# Fitting an antibody to a putative repressor-like protein

How does a binder cover a surface that is both greasy and charged? At this site on a putative repressor-like protein, aromatic and aliphatic side chains lie among carboxylates, across helices and loops. Burying the nonpolar groups is generally favorable, but a carboxylate stripped of water needs another partner.

Target sequence: MSIISERIQEALYAKDMKQSDLVEKTGISKSSISTYISGAFEPKQKNLYKIAKALNVDPSWLIGNDVPMDMEGNGLFSNYELASFAVKIRNDLEAQQLLKIYYNELTKENRKLLIEIAKGLSGN

Starting antibody Fv: VH: QVHLEESGGGLVKPGGSLRLSCVASGFDFSRWDMSWIRQAPGKGLEWLSYINYNGDITSNADSMKGRFTISRDNARSSLYLQVHSLRVEDTAVYYCARIESLTSPPKSYVDHWGQGTLVTVSS VL: QSALTQPPSASGTPGQRVTISCSGSSSNIGAGFVHWYQQLPGTAPKLLIYSDRFRSSGVPDRFSGSRSGTSASLAISGLRSEDEADYYCAAGEKGKNNWVFGTGTKVTVL

Predicted complex (target, then binder):
Amino acid sequence: MSIISERIQEALYAKDMKQSDLVEKTGISKSSISTYISGAFEPKQKNLYKIAKALNVDPSWLIGNDVPMDMEGNGLFSNYELASFAVKIRNDLEAQQLLKIYYNELTKENRKLLIEIAKGLSGN
Amino acid sequence: QVHLEESGGGLVKPGGSLRLSCVASGFDFSRWDMSWIRQAPGKGLEWLSYINYNGDITSNADSMKGRFTISRDNARSSLYLQVHSLRVEDTAVYYCARIESLTSPPKSYVDHWGQGTLVTVSS
Amino acid sequence: QSALTQPPSASGTPGQRVTISCSGSSSNIGAGFVHWYQQLPGTAPKLLIYSDRFRSSGVPDRFSGSRSGTSASLAISGLRSEDEADYYCAAGEKGKNNWVFGTGTKVTVL
Repeated sequence: MSIISERIQEALYAKDMKQSDLVEKTGISKSSISTYISGAFEPKQKNLYKIAKALNVDPSWLIGNDVPMDMEGNGLFSNYELASFAVKIRNDLEAQQLLKIYYNELTKENRKLLIEIAKGLSGN
Repeated sequence: QVHLEESGGGLVKPGGSLRLSCVASGFDFSRWDMSWIRQAPGKGLEWLSYINYNGDITSNADSMKGRFTISRDNARSSLYLQVHSLRVEDTAVYYCARIESLTSPPKSYVDHWGQGTLVTVSS
Repeated sequence: QSALTQPPSASGTPGQRVTISCSGSSSNIGAGFVHWYQQLPGTAPKLLIYSDRFRSSGVPDRFSGSRSGTSASLAISGLRSEDEADYYCAAGEKGKNNWVFGTGTKVTVL
């Protein structure tokens, strides 16, 4: 019943991951992962960081500190959604041009205006 | 211990304005998303506005669009809600709320509430 | 937008189990997590259950939550007089950066 075991279980649920996904992503043995999830043993620093990386959570959160779960803070997209968009953008010249204008040429005020225009076109 | 303390409520006439404040202590305010939530007397909870940890992203409930502006000052560990064009139906206790934000999919929740500040809109 | 639907009241005697339903739609409960807040008389709400079933720090095991489809449930086993409060469910809306709260349930201990 350690805080680490509870937070591993919480993170698996929040990220829609199974124990087997954690085994695969960390390379840690199935038996060790099982004992960390049950709380029979606590992971040491090396395995703790592997688990935090695989779950995409802040390792400080994982050990019980009062910090947000996710390292990147809140945005409109999850980390896996962002990774999916990155793949699409890599081969989409118009999207690349839009991002270049957005980051390199627009003021913060005009970025907000562009977003409102895009919402209007989408019906939001 | 996480503490959120609201202020700036009071009695105001319809059409008036107020600026609500919330001072945070006991945690690193600059790392946490925040919201304002209100509760009319004898009624349920209503989400009003959201701001992410660094202030780059804000969102308002559709019903509050154009009348409420959320902001934050991380150097002062403070959250604000500027409220304009107040109506009698805006009478409520206004709560400052700390948000645990989950990014996959959006699954965020309030993990700490302030004690609230009362806004009364009456002629 | 409509609130999540909860019964307006529920009651039990000490030691009984009380359940509170929370009904939503495919755009809120069906798309994400449900959270539960306890509001004791004259106080601010407090986080009770988050992400469907996880208890907030200091919340006793007799509180439990579940979600299925577009509905969720909070159960209080071994009901105690200190559980007399208003209880609210909450969920986010798909495609929006907002939350909806339930209509609230007043639990009375008889």

Binder residues are marked VH or VL and numbered sequentially along each chain; all other residues are the target's. Every complex here is a computed model, and every binding outcome is a prediction rather than a measurement. Each mutant is compared with the reference, the best design so far.

## 1. VH p.Ser104Gly

Q: VH Ser104, in CDR-H3, grazes Ala14, Ser78 and Tyr80. What happens without its side chain?

A: The mutant is about level with the reference in silico and is not kept. The binder repositions, and the glycine brushes only Tyr80. The hydroxyl seems to contribute little.

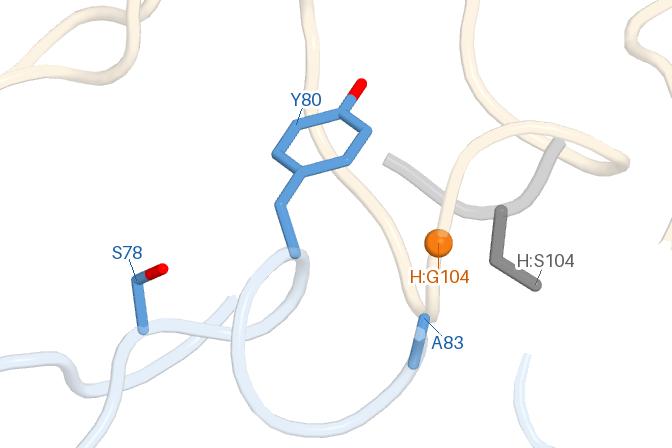
VH p.Ser104Gly near Ser78, Tyr80 and Ala83; close-ups show the old side chain in gray, the new one in orange and target residues in blue. Here and below, any dashes link polar atoms that lie close in one sampled model; the description keeps to bonds found in a majority of the models.

## 2. VL p.Tyr50Ser

Q: The framework residue VL Tyr50 lies against Glu10 and hydrogen-bonds to it. How does a smaller hydroxyl-bearing residue compare?

A: It underperforms by a wide margin in silico, and no reliable binding orientation emerges. Serine probably cannot reach the carboxylate or replace the ring's surface.

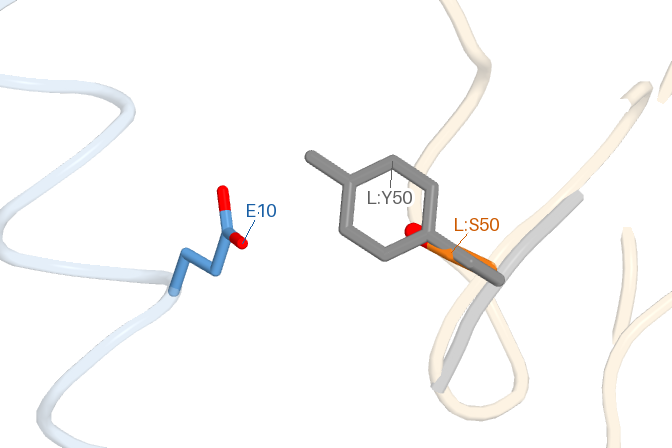
VL p.Tyr50Ser near Glu10, with the mutant overlaid on the reference pose.

## 3. VH p.Ser104Pro

Q: Return to VH Ser104 and its light contacts with Ala14, Ser78 and Tyr80. What does proline do here?

A: In silico, the mutant severely underperforms, and its placement on the target is uncertain. Since glycine is tolerated, losing the hydroxyl is an unlikely cause. Proline restricts the backbone and removes its amide hydrogen, which may distort the loop.

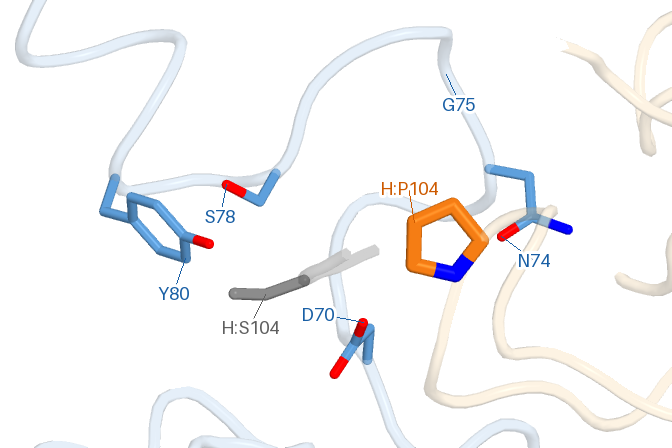
VH p.Ser104Pro overlaid on the reference pose, near Asp70, Asn74, Gly75, Ser78 and Tyr80.

## 4. VL p.Phe54Thr

Q: VL Phe54, in CDR-L2, rests against Gln9, Glu10 and Tyr13. What follows when it becomes threonine?

A: This substitution greatly underperforms in silico, leaving no dependable model of the complex. A phenyl ring can span neighboring turns of a helix, and a short, branched side chain probably leaves that surface uncovered.

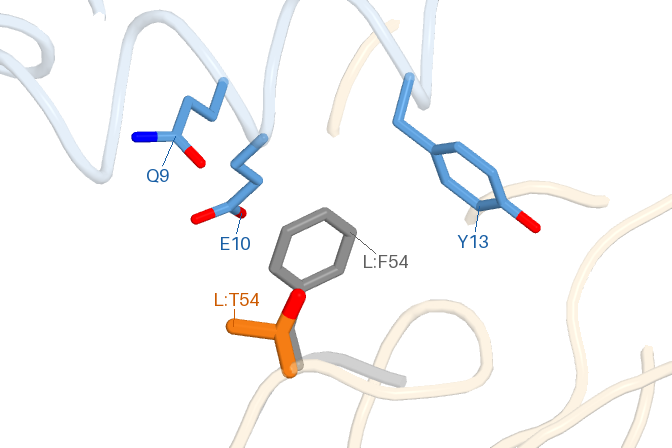
VL p.Phe54Thr overlaid on the reference pose, beside Gln9, Glu10 and Tyr13.

## 5. VH p.Phe27Asp

Q: VH Phe27, in CDR-H1, makes only glancing contact with Asp66. How does aspartate fare there?

A: It underperforms drastically in silico, and the binder cannot be placed with confidence. So faint a contact hardly explains this. The ring may support CDR-H1 from within, or the new carboxylate may repel Asp66.

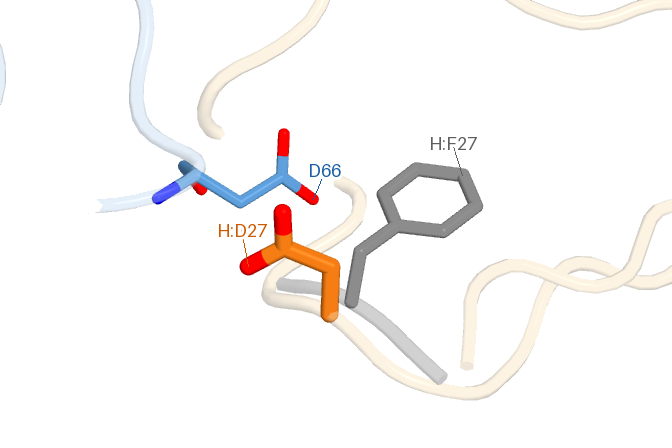
VH p.Phe27Asp near Asp66, with the mutant overlaid on the reference pose.

## 6. VL p.Phe33Val

Q: VL Phe33, in CDR-L1, covers Tyr13 and Ala14. What if it stays hydrophobic but shrinks to valine?

A: The mutant underperforms in silico. Valine only skims Tyr13, and VH Trp32 loses contact with Asp66. New contacts do not compensate: VH Tyr53 meets Asn74, VL Ser51 meets Tyr13, and VH Lys107 forms a salt bridge with Asp16. Reach appears to matter as well as hydrophobicity.

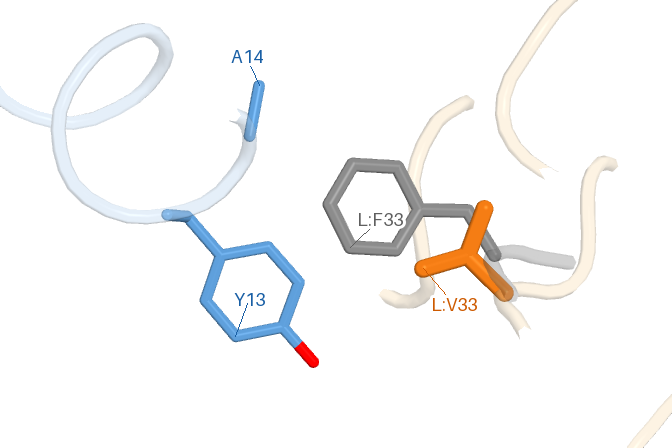
VL p.Phe33Val beside Tyr13 and Ala14.

## 7. VH p.Leu102His

Q: VH Leu102, in CDR-H3, leans on Met69. What does a polar ring change?

A: The two designs perform about equally in silico, so the reference stands. Histidine keeps the Met69 contact and also reaches Ala14. The added surface may be offset by the cost of burying a polar group.

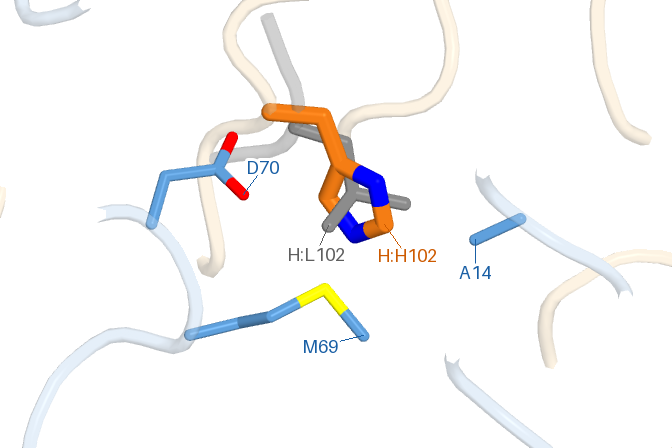
VH p.Leu102His near Ala14, Met69 and Asp70, with the reference overlaid on the mutant pose.

## 8. VL p.Asp52Ser

Q: VL Asp52, in CDR-L2, sits against Tyr13 and hydrogen-bonds to it. What is the effect of serine?

A: The mutant heavily underperforms in silico and yields no trustworthy pose. Serine is shorter and neutral, so it is probably a poorer hydrogen-bond partner for the tyrosine.

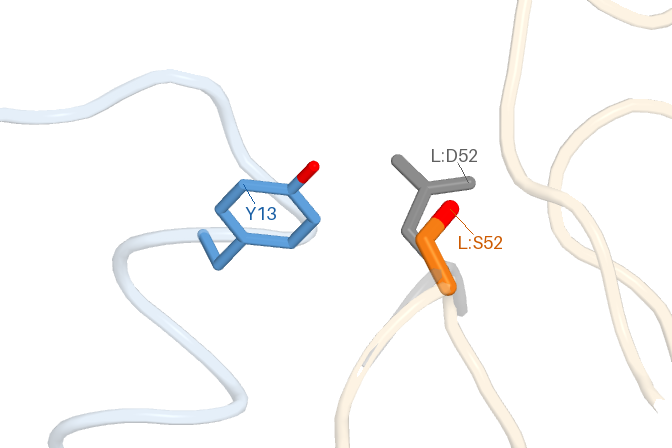
VL p.Asp52Ser near Tyr13, with the mutant overlaid on the reference pose.

## 9. VH p.Tyr50Pro

Q: On the other chain, VH Tyr50 of CDR-H2 just brushes Asn74. How does the design respond to proline?

A: It underperforms in silico. The proline has no consistent target contact, and the binder moves. VH Leu102 leaves Met69, VL Phe33 leaves Ala14, and VH Lys107 trades its hydrogen bond to the Ala14 backbone for contact with Met69. VH Pro106 now meets Ala14. Proline may disturb the strand beneath CDR-H2, with effects that spread across the interface.

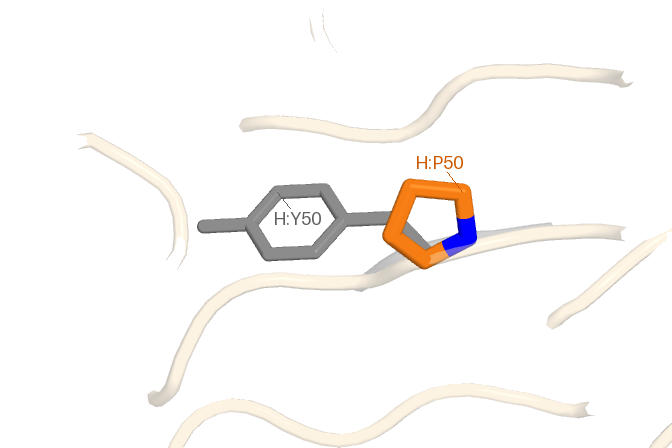
VH p.Tyr50Pro, with the reference overlaid on the mutant pose and no target residue close enough to draw.

## 10. VH p.Glu100His

Q: VH Glu100, in CDR-H3, hydrogen-bonds to the Met69 backbone. What happens with histidine in its place?

A: The mutant outperforms the reference in silico and replaces it. Histidine preserves the hydrogen bond and also lies against Pro68 and Met69, while the binder resettles and VL Phe54 loses Gln9. The likely benefits are added packing and less negative charge near an acidic loop.

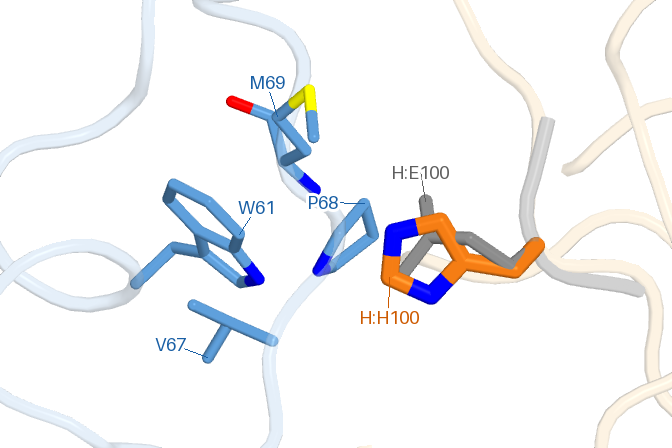
VH p.Glu100His near Trp61, Val67, Pro68 and Met69, with the previous reference overlaid on the mutant pose.

## 11. VH p.Tyr53Lys

Q: In the new reference, VH Tyr53 of CDR-H2 hydrogen-bonds to the Leu76 backbone and contacts Glu81. How does lysine compare?

A: Lysine outperforms tyrosine in silico, and this mutant becomes the reference. Yet the new side chain only grazes Glu72 and Gly73, so direct contacts do not explain the gain. Longer-range attraction to nearby carboxylates is plausible.

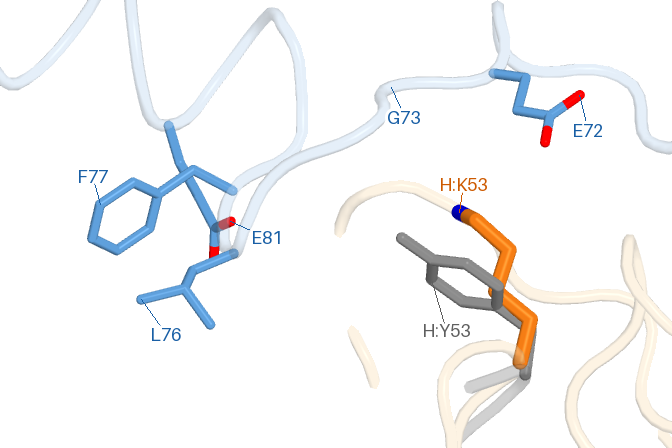
VH p.Tyr53Lys near Glu72, Gly73, Leu76, Phe77 and Glu81.

## 12. VH p.Pro106Ala

Q: VH Pro106, in CDR-H3, has no persistent contact with the target. What comes of changing it to alanine?

A: In silico the result is roughly a tie, and proline stays. Alanine makes no lasting contact either, and the VH Thr103 backbone loses a hydrogen bond to Asp70. Neither that bond nor the proline's rigidity seems decisive.

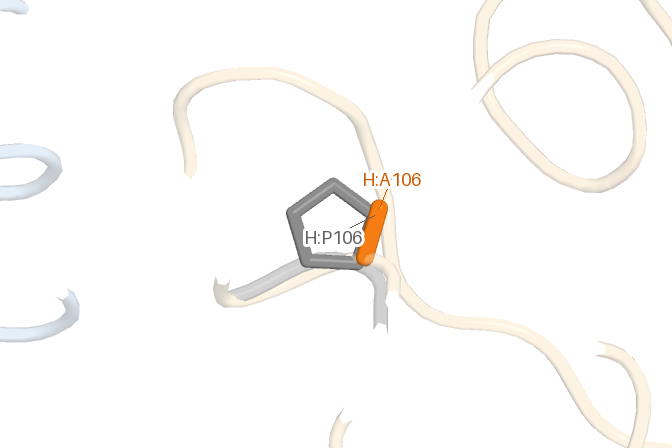
VH p.Pro106Ala, with the reference overlaid on the mutant pose and no target residue within drawing range.

## 13. VL p.Asp52Trp

Q: VL Asp52 still touches and hydrogen-bonds to Tyr13. What does a large aromatic residue do there?

A: It underperforms the reference badly in silico. Tryptophan contacts Tyr13 without the hydrogen bond, and the binder is displaced. VH His100 loses its bond to the Met69 backbone, although VH Lys107 pairs with Asp16. With serine also faring poorly, the position appears to need aspartate's particular size and hydrogen bonding.

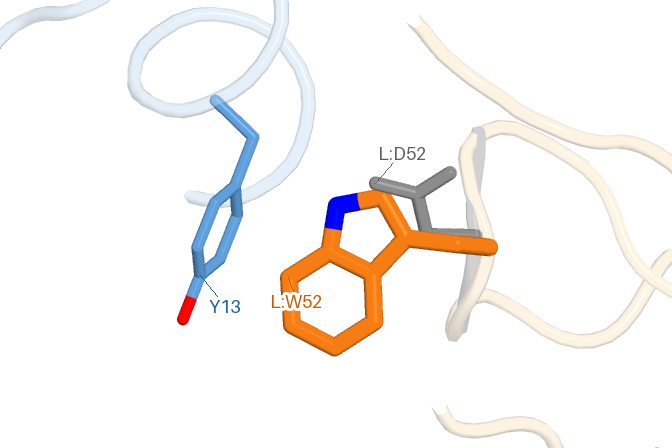
VL p.Asp52Trp beside Tyr13, with the reference overlaid on the mutant pose.

## 14. VH p.Arg98Ala

Q: VH Arg98, at the base of CDR-H3, forms a salt bridge with Asp66. How does alanine fare?

A: In silico, this mutant underperforms. Alanine makes no regular target contact, and VH Arg31 comes away from Pro68. VH Asn52 gains contact with Glu81, and VH Pro105 and VH Ser108 with Tyr80, but these apparently cannot replace the charge pair.

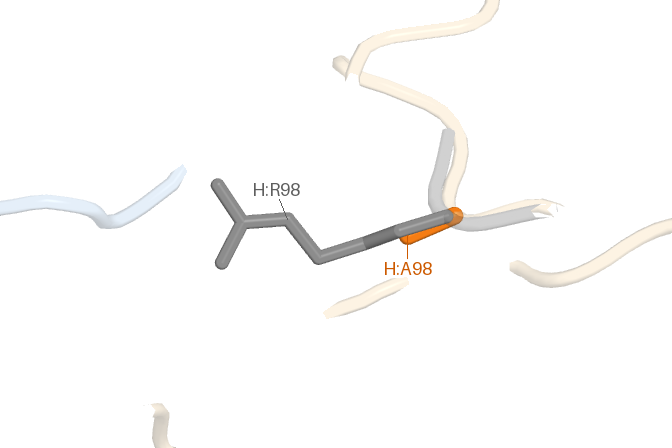
VH p.Arg98Ala, with the reference overlaid on the mutant pose and no target residue near enough to show.

## 15. VH p.Tyr109Arg

Q: VH Tyr109, in CDR-H3, does not engage the target consistently. What happens with arginine?

A: The mutant outperforms the reference in silico and is carried forward. Arginine forms a salt bridge with Glu10, the binder adjusts its position, and VH Thr103 gains a hydrogen bond to Asp70. The long cationic side chain probably helps by reaching a carboxylate that tyrosine leaves untouched.

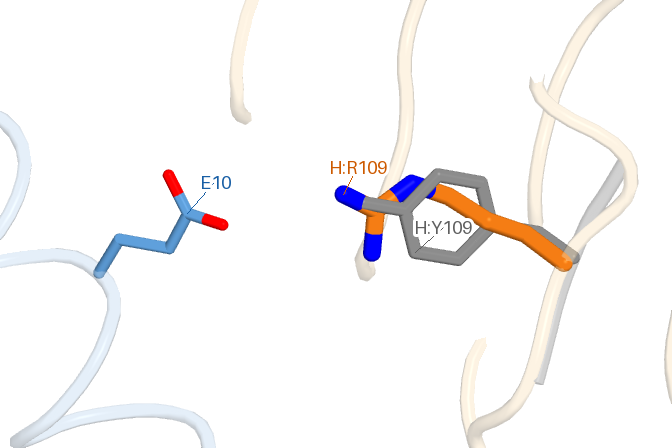
VH p.Tyr109Arg near Glu10, with the previous reference overlaid on the mutant pose.

## What this target wants

The best design combines VH p.Glu100His, VH p.Tyr53Lys and VH p.Tyr109Arg. It far outperforms the starting antibody in silico, and its interface is predicted with confidence.

Final design: VH: QVHLEESGGGLVKPGGSLRLSCVASGFDFSRWDMSWIRQAPGKGLEWLSYINKNGDITSNADSMKGRFTISRDNARSSLYLQVHSLRVEDTAVYYCARIHSLTSPPKSRVDHWGQGTLVTVSS VL: QSALTQPPSASGTPGQRVTISCSGSSSNIGAGFVHWYQQLPGTAPKLLIYSDRFRSSGVPDRFSGSRSGTSASLAISGLRSEDEADYYCAAGEKGKNNWVFGTGTKVTVL

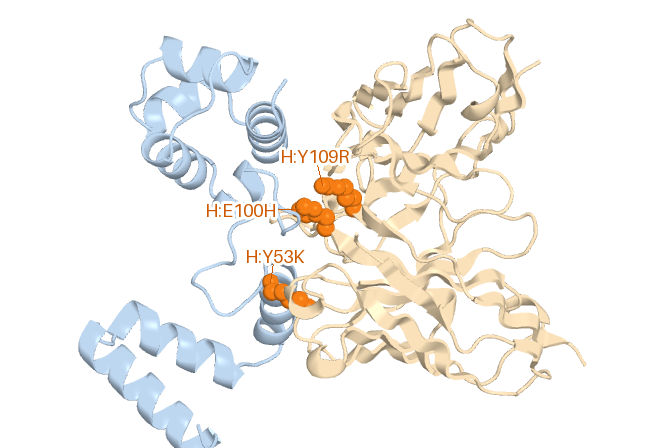
The final complex, with the target in pale blue, the binder in pale orange and side chains that differ from the start as orange spheres.

On the helix running from Gln9 to Ala14, the predictions favor aromatic rings at VL Phe33, VL Tyr50 and VL Phe54, with hydrogen bonds from VL Tyr50 to Glu10 and from VL Asp52 to Tyr13. Along the Asp66 to Met69 loop, they favor VH His100, which combines packing with a backbone hydrogen bond. Leucine or histidine serves at VH position 102. VH Trp32 also covers this loop and VH Arg31 pairs with Asp58, though neither is tested by substitution.

The predictions also favor positive charge near the target's acids: VH Arg98 at Asp66, VH Arg109 at Glu10 and, for less certain reasons, VH Lys53 near Glu72. They disfavor shrinking the VL aromatics, exchanging VL Asp52 for serine or tryptophan, placing aspartate at VH position 27, and introducing proline at VH positions 50 or 104.